The target is the cyanophage baseplate Pam3 plug gp18 domain-containing protein from Gammaproteobacteria, or possibly one domain of it: MKRIPISSEPLQEQSFDFAGRRLRLTLRYNSIGDHWAFDLLDESDNTWLAQGLTLVVGVPMLWRSTLPFFLWLDDLSGVGLDPMGGKDMGSRCLLYIGEKSEVQP

The starting design is a minibinder of 63 residues: QRFSKRERKKIVKQFRRETKANGMNPSDKELEDILDELIKKYDLTTYREVVVRHVRYLYYELQ

Predicted structure:
């Protein structure tokens, strides 16, 4: 697993290389619904891999897709609490990306 | 009831995004049925609870 360095900014975007792809990750906080969502773009071929999907703690997001990797949101408190309010992302909640083959040998 | 007509439309639209990202293409009726099932099973009352529970449903309950 590789940690993606995120912050609590309600709209944030970064690009990084993973599994032979150049990825652009966007995180958005919806203050009305009090939840976080992500978009994921493969910049290598300009293909959207995910648009407006909900960030959930303890779920292997994108696992059921055909992609060779997944996203994992961890809760440092240990009780499986999803990010709430504008301050949990990047502190209590940390985001990771991992190759599916590395987790399920 | 628990959600206005407008709120239900927003929820179903989000359900469609989540299911498409997981390689599924359910009908609107199937998405509405899933919503009603989740509300009843878990006594859900907020938008956040519904969309988070739906994501957990897709990964842990459909297997």
């Amino acid at each position: 697993m590789k940690r993606i360095p995120i912050s609590s900014e309600p709209l944030q975007e970064q690009s990084f290389d993973f599994a032979g792809r150049r990825l652009r990750l966007t995180l958005r906080y919806n203050s009305i619904g009090d939840h976080w969502a992500f978009d994921l773009l493969d910049e290598s071929d300009n293909t959207w891999l995910a648009q407006g999907l909900t960030l959930v703690v303890g779920v292997p997001m994108l696992w059921r897709s055909t992609l060779p990797f997944f996203l994992w949101l961890d809760d440092l408190s240990g009780v499986g609490l999803d990010p709430m309010g504008g301050k949990d992302m990047g502190s209590r909640c940390l985001l990771y990306i991992g190759e599916k083959s590395e987790v399920q040998p | 009831q628990r959600f206005s007509k407008r709120e239900r439309k927003k929820i179903v639209k989000q359900f469609r995004r989540e299911t498409k990202a997981n390689g599924m293409n359910p009908s609107d009726k199937e998405l509405e049925d899933i919503l009603d099932e989740l509300i009843k099973k878990y006594d859900l009352t907020t938008y956040r609870e519904v969309v988070v529970r739906h994501v957990r449903y897709l990964y842990y309950e459909l297997q």

The site centers on the target strand containing Gly52, Leu53 and Thr54 and the largely hydrophobic loop from Val56 to Ser65. Binder helix 1 meets the strand, while helix 3 covers the loop and reaches target Asp34, His35 and Asp82. All structures and outcomes described here are computed, and none has been measured in an experiment.

The first mutant changes arginine 48 to leucine and leucine 62 to tyrosine. Binder Arg48, in helix 3, rests against target Asp34 and Met84, while binder Leu62, in a loop, only grazes target Arg64. Predicted binding is far weaker, so the starting design stays. The new leucine touches target Asp34 and His35, and may suit this acidic neighborhood poorly, though either change could be responsible.

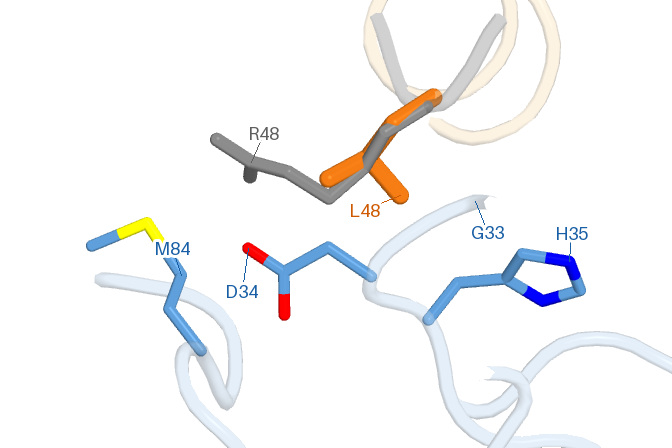
Arginine 48 to leucine beside target Asp34, His35 and Met84, with the old side chain gray, the new one orange and target residues blue. Only one of the repeated predictions is pictured each time, with dashes for its possible hydrogen bonds; some don't hold up in repeat predictions, and the text doesn't count them.

Changing arginine 56 to methionine replaces a helix 3 residue that lies against target Val56, hydrogen bonds to the Val57 backbone and forms a salt bridge with Asp82. Predicted affinity falls. Methionine merely brushes target Val56 and Val59, suggesting that a long side chain is insufficient here without charge or hydrogen bond donors.

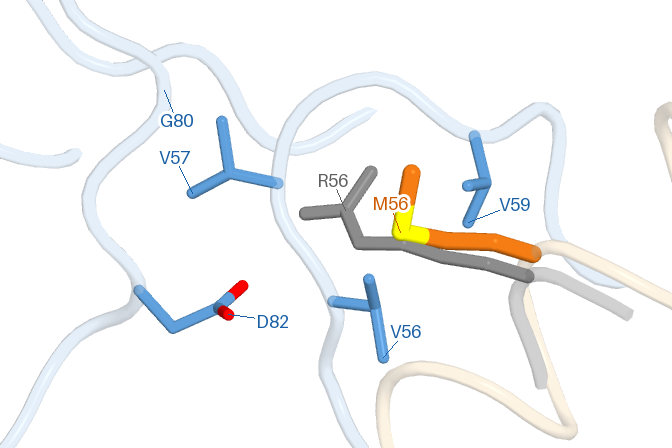
Arginine 56 to methionine near target Val56, Val57, Val59 and Asp82.

In helix 1, the next change is glutamate 18 to isoleucine. The glutamate contacts target Leu53 and hydrogen bonds to both the backbone and side chain of Thr54. This mutant is strongly disfavored by the calculation and cannot be placed reliably on the target. Those hydrogen bonds, which an isoleucine side chain cannot make, probably anchor the helix.

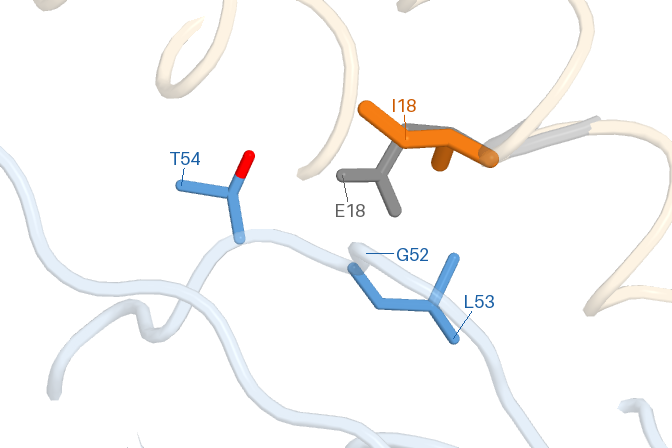
Glutamate 18 to isoleucine, overlaid on the earlier pose beside target Gly52, Leu53 and Thr54.

Two helix 3 changes come together, valine 51 to isoleucine and tyrosine 59 to glutamine. The valine scarcely reaches target Thr54, whereas the tyrosine spreads across the target loop from Val59 to Arg64 and hydrogen bonds to its Leu62 backbone. The mutant is predicted to bind better, and both changes are kept. Isoleucine sits against target His35 and Thr54, while glutamine retains only Val59 and Pro60. Fuller packing at binder position 51 plausibly outweighs the lost loop contacts.

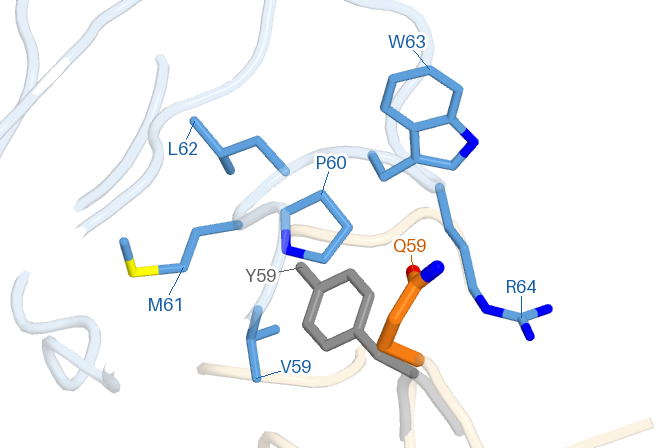
Tyrosine 59 to glutamine along the target loop from Val59 to Arg64.

Next comes valine 52 to isoleucine, at a helix 3 position that now touches target Val56 and Asp82. Predicted affinity rises, making this the best design so far. Isoleucine keeps the same partners, while binder Arg48 and Arg56 gain salt bridges to target Asp34 and Asp82, respectively. The extra carbon may improve the fit and help position these arginines.

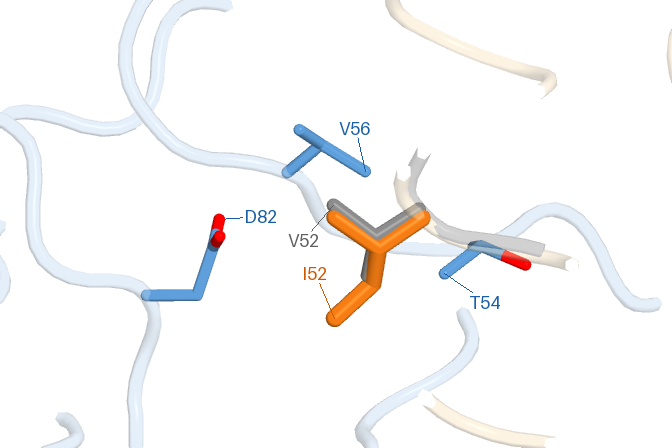
Valine 52 to isoleucine among target Thr54, Val56 and Asp82.

Another mutant pairs isoleucine 51 to threonine with leucine 58 to phenylalanine. The isoleucine contacts target His35 and Thr54, and the leucine, also in helix 3, hydrogen bonds through its backbone to target Arg64. The pair is predicted to bind far worse. Phenylalanine keeps that bond and adds packing, but threonine hardly reaches target Thr54. Lost hydrophobic bulk at position 51 is the likelier cause, although it is not isolated.

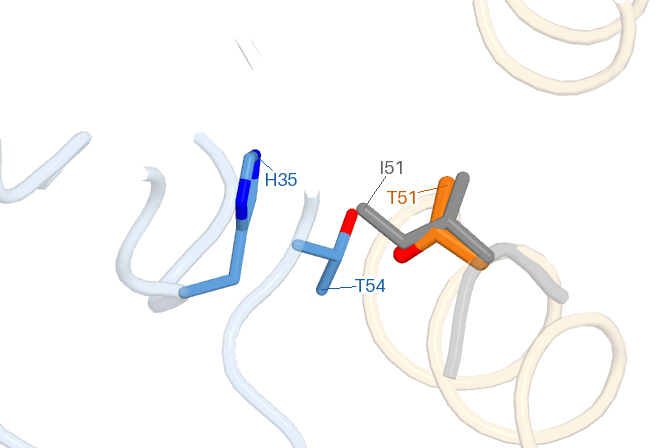
Isoleucine 51 to threonine beside target His35 and Thr54.

Arginine 17 to asparagine is tried with arginine 48 to tryptophan. Binder Arg17, in helix 1, skims target Gln51 through Leu53, while Arg48 forms a salt bridge with target Asp34 and bonds to the Asp34 and Pro83 backbones. Predicted binding is weaker. Asparagine finds the target Gln51 backbone, tryptophan lies on target Gly33 and His35, and binder Tyr47 and Ile51 lose contact with that histidine. The large ring may displace its neighbors as well as sacrificing polar bonds.

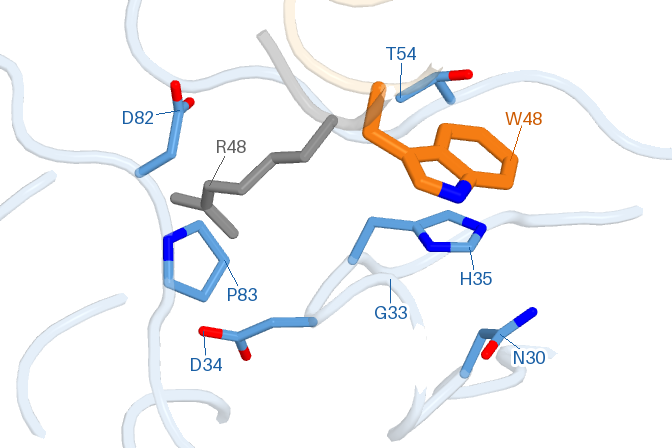
Arginine 48 to tryptophan near target Gly33, Asp34, His35 and Pro83.

The next changes are threonine 19 to tyrosine and glutamine 59 to tyrosine. The threonine, in helix 1, has no consistent target partner, and the glutamine touches target Val59 and Pro60. The calculation favors this mutant, and both changes carry forward. Binder Tyr59 again covers target Val59 through Arg64 and bonds to the Leu62 backbone. Binder Asn22 gains hydrogen bonds to the target Arg64 and Ser65 backbones, and binder Met24 meets Arg64. Broader loop coverage may explain the gain, though binder Tyr19, still without a steady contact, could act indirectly.

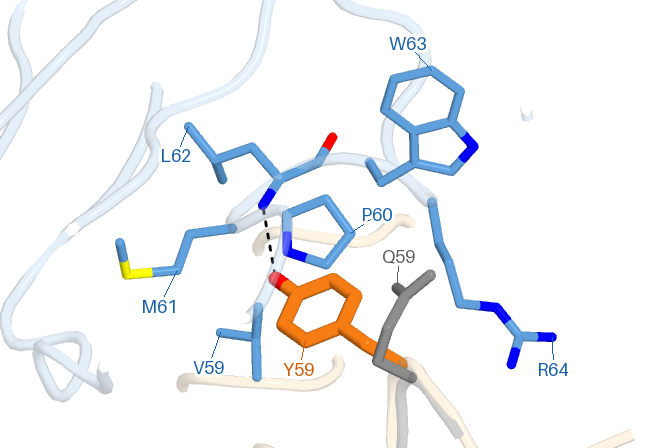
Glutamine 59 to tyrosine beside target Val59 through Arg64.

Alanine 21 to tyrosine is then combined with tyrosine 59 to alanine. The original alanine, in helix 1, touches target Leu53, and the original tyrosine spans the target loop. Predicted affinity is about the same, and neither change is kept. Binder Ala59 makes only glancing contact, while Tyr21 reaches target Leu49, Ala50, Gln51 and Leu53, hydrogen bonding to Gln51. Either one patch compensates for the other, or the ring at position 59 matters less than its contacts suggest.

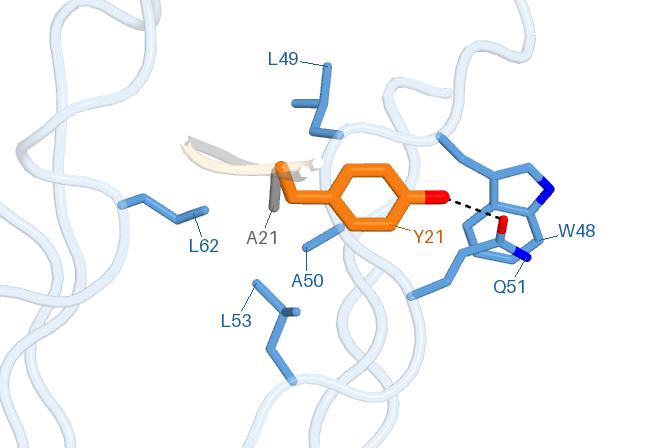
Alanine 21 to tyrosine near target Leu49, Ala50, Gln51 and Leu53.

Glutamine 14 to leucine comes with leucine 58 to tyrosine. From helix 1, the glutamine hydrogen bonds to target Thr54 and the Gly52 backbone, while binder Leu58 both touches and bonds to target Arg64. This mutant is predicted to bind worse than the best design so far. Tyrosine preserves the Arg64 contacts, but the new leucine only grazes target His35, and binder Glu18 loses a bond to target Thr54. A disrupted polar network along the strand is the probable cost.

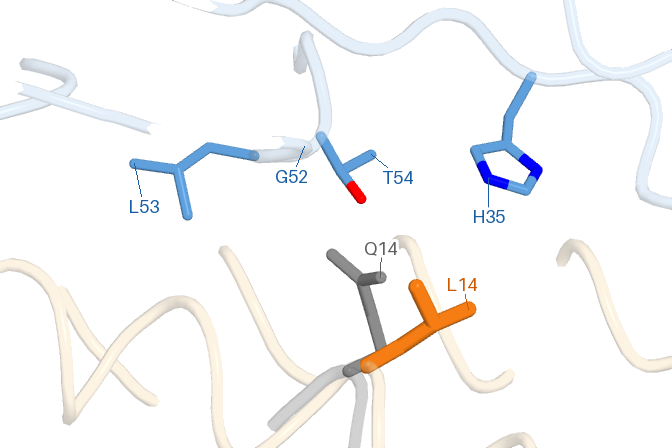
Glutamine 14 to leucine beside target His35, Gly52 and Thr54.

Leucine 58 to aspartate puts a negative charge where the leucine leans on target Arg64 and bonds to it through the backbone. Predicted affinity falls sharply. A salt bridge does form, but it replaces both earlier contacts, and binder Asn22 and Met24 each lose an interaction with the same arginine. An ion pair that must compete with water apparently cannot repay these losses.

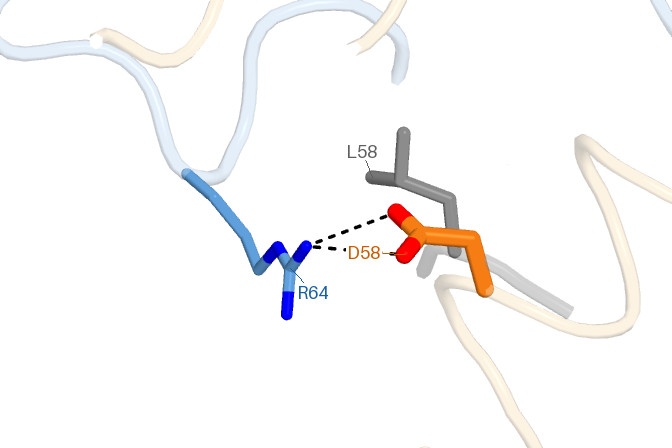
Leucine 58 to aspartate next to target Arg64.

Arginine 48 to phenylalanine is made alone. In the best design so far, this arginine bonds to the backbones of target Asp34, Asp82 and Pro83 and rests on Met84. The change is disfavored by the calculation. The ring contacts only target His35, which binder Ile51 no longer touches. Together with the leucine and tryptophan mutants, this suggests that the position needs hydrogen bond donors more than hydrophobic surface.

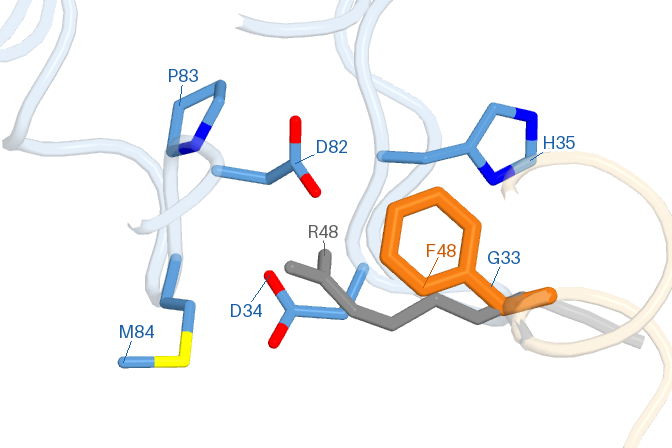
Arginine 48 to phenylalanine among target Asp34, His35, Asp82, Pro83 and Met84.

At the binder's C terminus, glutamine 63 to proline alters a residue in only faint contact with target Arg64. Predicted binding is essentially unchanged, so glutamine stays. The proline backbone gains a hydrogen bond to that arginine, but a bond at a presumably mobile chain end may be worth little.

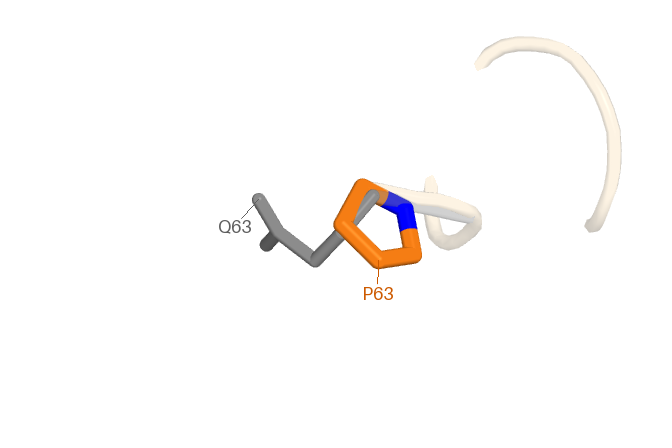
Glutamine 63 to proline, with no target residue near enough to draw.

Back in helix 3, valine 55 to alanine accompanies tyrosine 59 to glutamate. The valine touches target Val56, and the tyrosine lies along target Val59 through Arg64. Predicted binding is much weaker. Alanine still meets target Val56, while glutamate packs only against target Val59 and bonds through its backbone to Arg64. Since mutants with glutamine or alanine at position 59 are tolerated, ring loss alone seems an incomplete explanation. A charge beside the hydrophobic loop, thinner packing at position 55, or both may contribute.

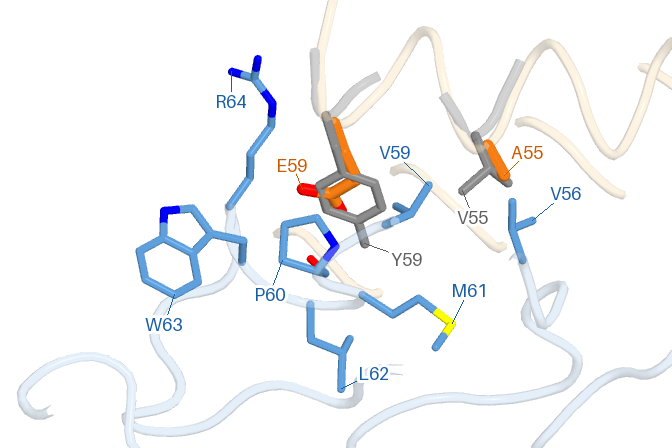
Tyrosine 59 to glutamate and valine 55 to alanine beside target Val56 and Val59 through Arg64.

Asparagine 22 to tryptophan replaces a helix 1 residue that touches target Arg64 and bonds to the Arg64 and Ser65 backbones. Predicted affinity falls. Tryptophan still lies against the arginine but makes neither bond, and binder Met24 loses its contact there. A small amide probably fits this stretch of backbone better than a bulky ring.

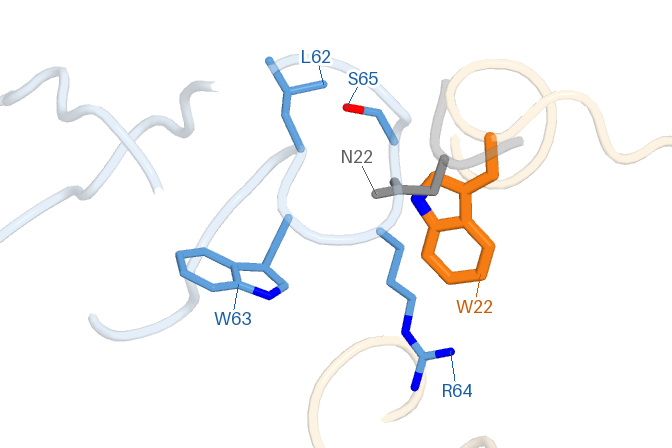
Asparagine 22 to tryptophan near target Leu62 through Ser65.

Isoleucine 52 to glutamine is paired with arginine 56 to glutamine. Both original residues contact target Val56 and Asp82, and the arginine also bonds to the Val57 backbone. The calculation strongly disfavors the pair. Binder Gln52 hydrogen bonds to target Asp82, but Gln56 only brushes target Val59. Losing the salt bridge and both residues' packing against target Val56 likely outweighs the new bond.

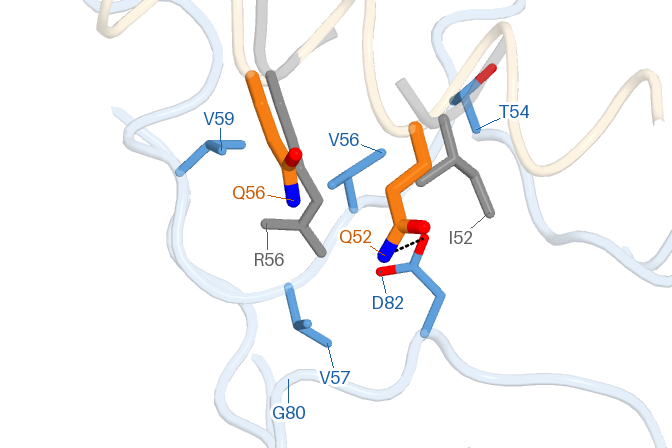
Isoleucine 52 to glutamine and arginine 56 to glutamine around target Val56, Val57 and Asp82.

Glutamate 18 to isoleucine appears again, now with isoleucine 51 to lysine. The glutamate holds target Leu53 and Thr54, and binder Ile51 sits against target His35 and Thr54. The mutant is predicted to bind far worse, and its position on the target is uncertain. Losing the glutamate was very costly on its own, so the lysine's share cannot be judged.

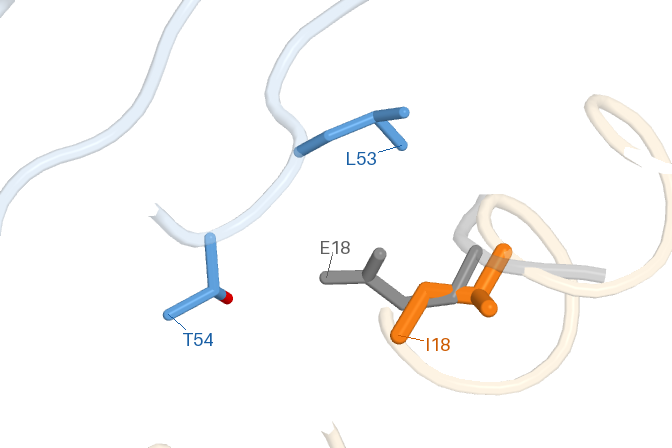
Glutamate 18 to isoleucine, superimposed on the earlier pose beside target Leu53 and Thr54.

Alanine 21 to tyrosine is now made alone, where the alanine touches target Leu53. Predicted affinity holds about level, and alanine stays. Tyrosine again adds target Leu49, Ala50 and Gln51, while binder Asn22 loses its bond to the target Ser65 backbone. The contacts do not fully explain why the larger footprint gains nothing. Because the outcome is similar with alanine at position 59, binder Tyr59 seems dispensable, at least when Tyr21 is present.

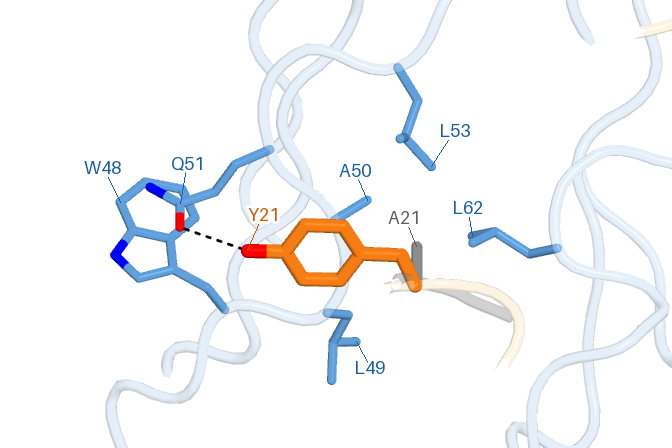
Alanine 21 to tyrosine against target Leu49, Ala50, Gln51 and Leu53.

The best design overall carries threonine 19 to tyrosine, valine 51 to isoleucine and valine 52 to isoleucine, with position 59 back at its original tyrosine. It has a confidently modelled interface and is predicted to bind far better than the start: QRFSKRERKKIVKQFRREYKANGMNPSDKELEDILDELIKKYDLTTYREVIIRHVRYLYYELQ

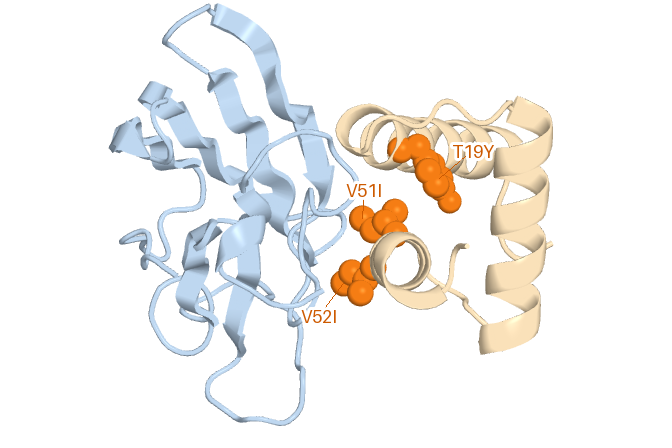
The final complex, with the target pale blue, the binder pale orange and side chains that differ from the start as orange spheres.

Against this target, the predictions favor polar anchors around a snug aliphatic center. Binder Glu18, probably helped by Gln14, holds the target strand at Thr54, and a small amide at position 22 suits the backbone of target Arg64 and Ser65. Arginines at binder positions 48 and 56 serve the acidic patch and backbone groups around target Asp34, Val57 and Asp82. Between these anchors, isoleucine is favored at position 52 and probably at 51.

Along the target loop, the predictions favor keeping binder Val55 and uncharged residues at positions 58 and 59, where leucine and tyrosine serve well. They argue against aspartate at 58 and, less certainly, glutamate at 59, and they show no clear reward for a ring at 21 or proline at 63. Most consistently, they disfavor trading a hydrogen-bonding anchor for a hydrophobic side chain.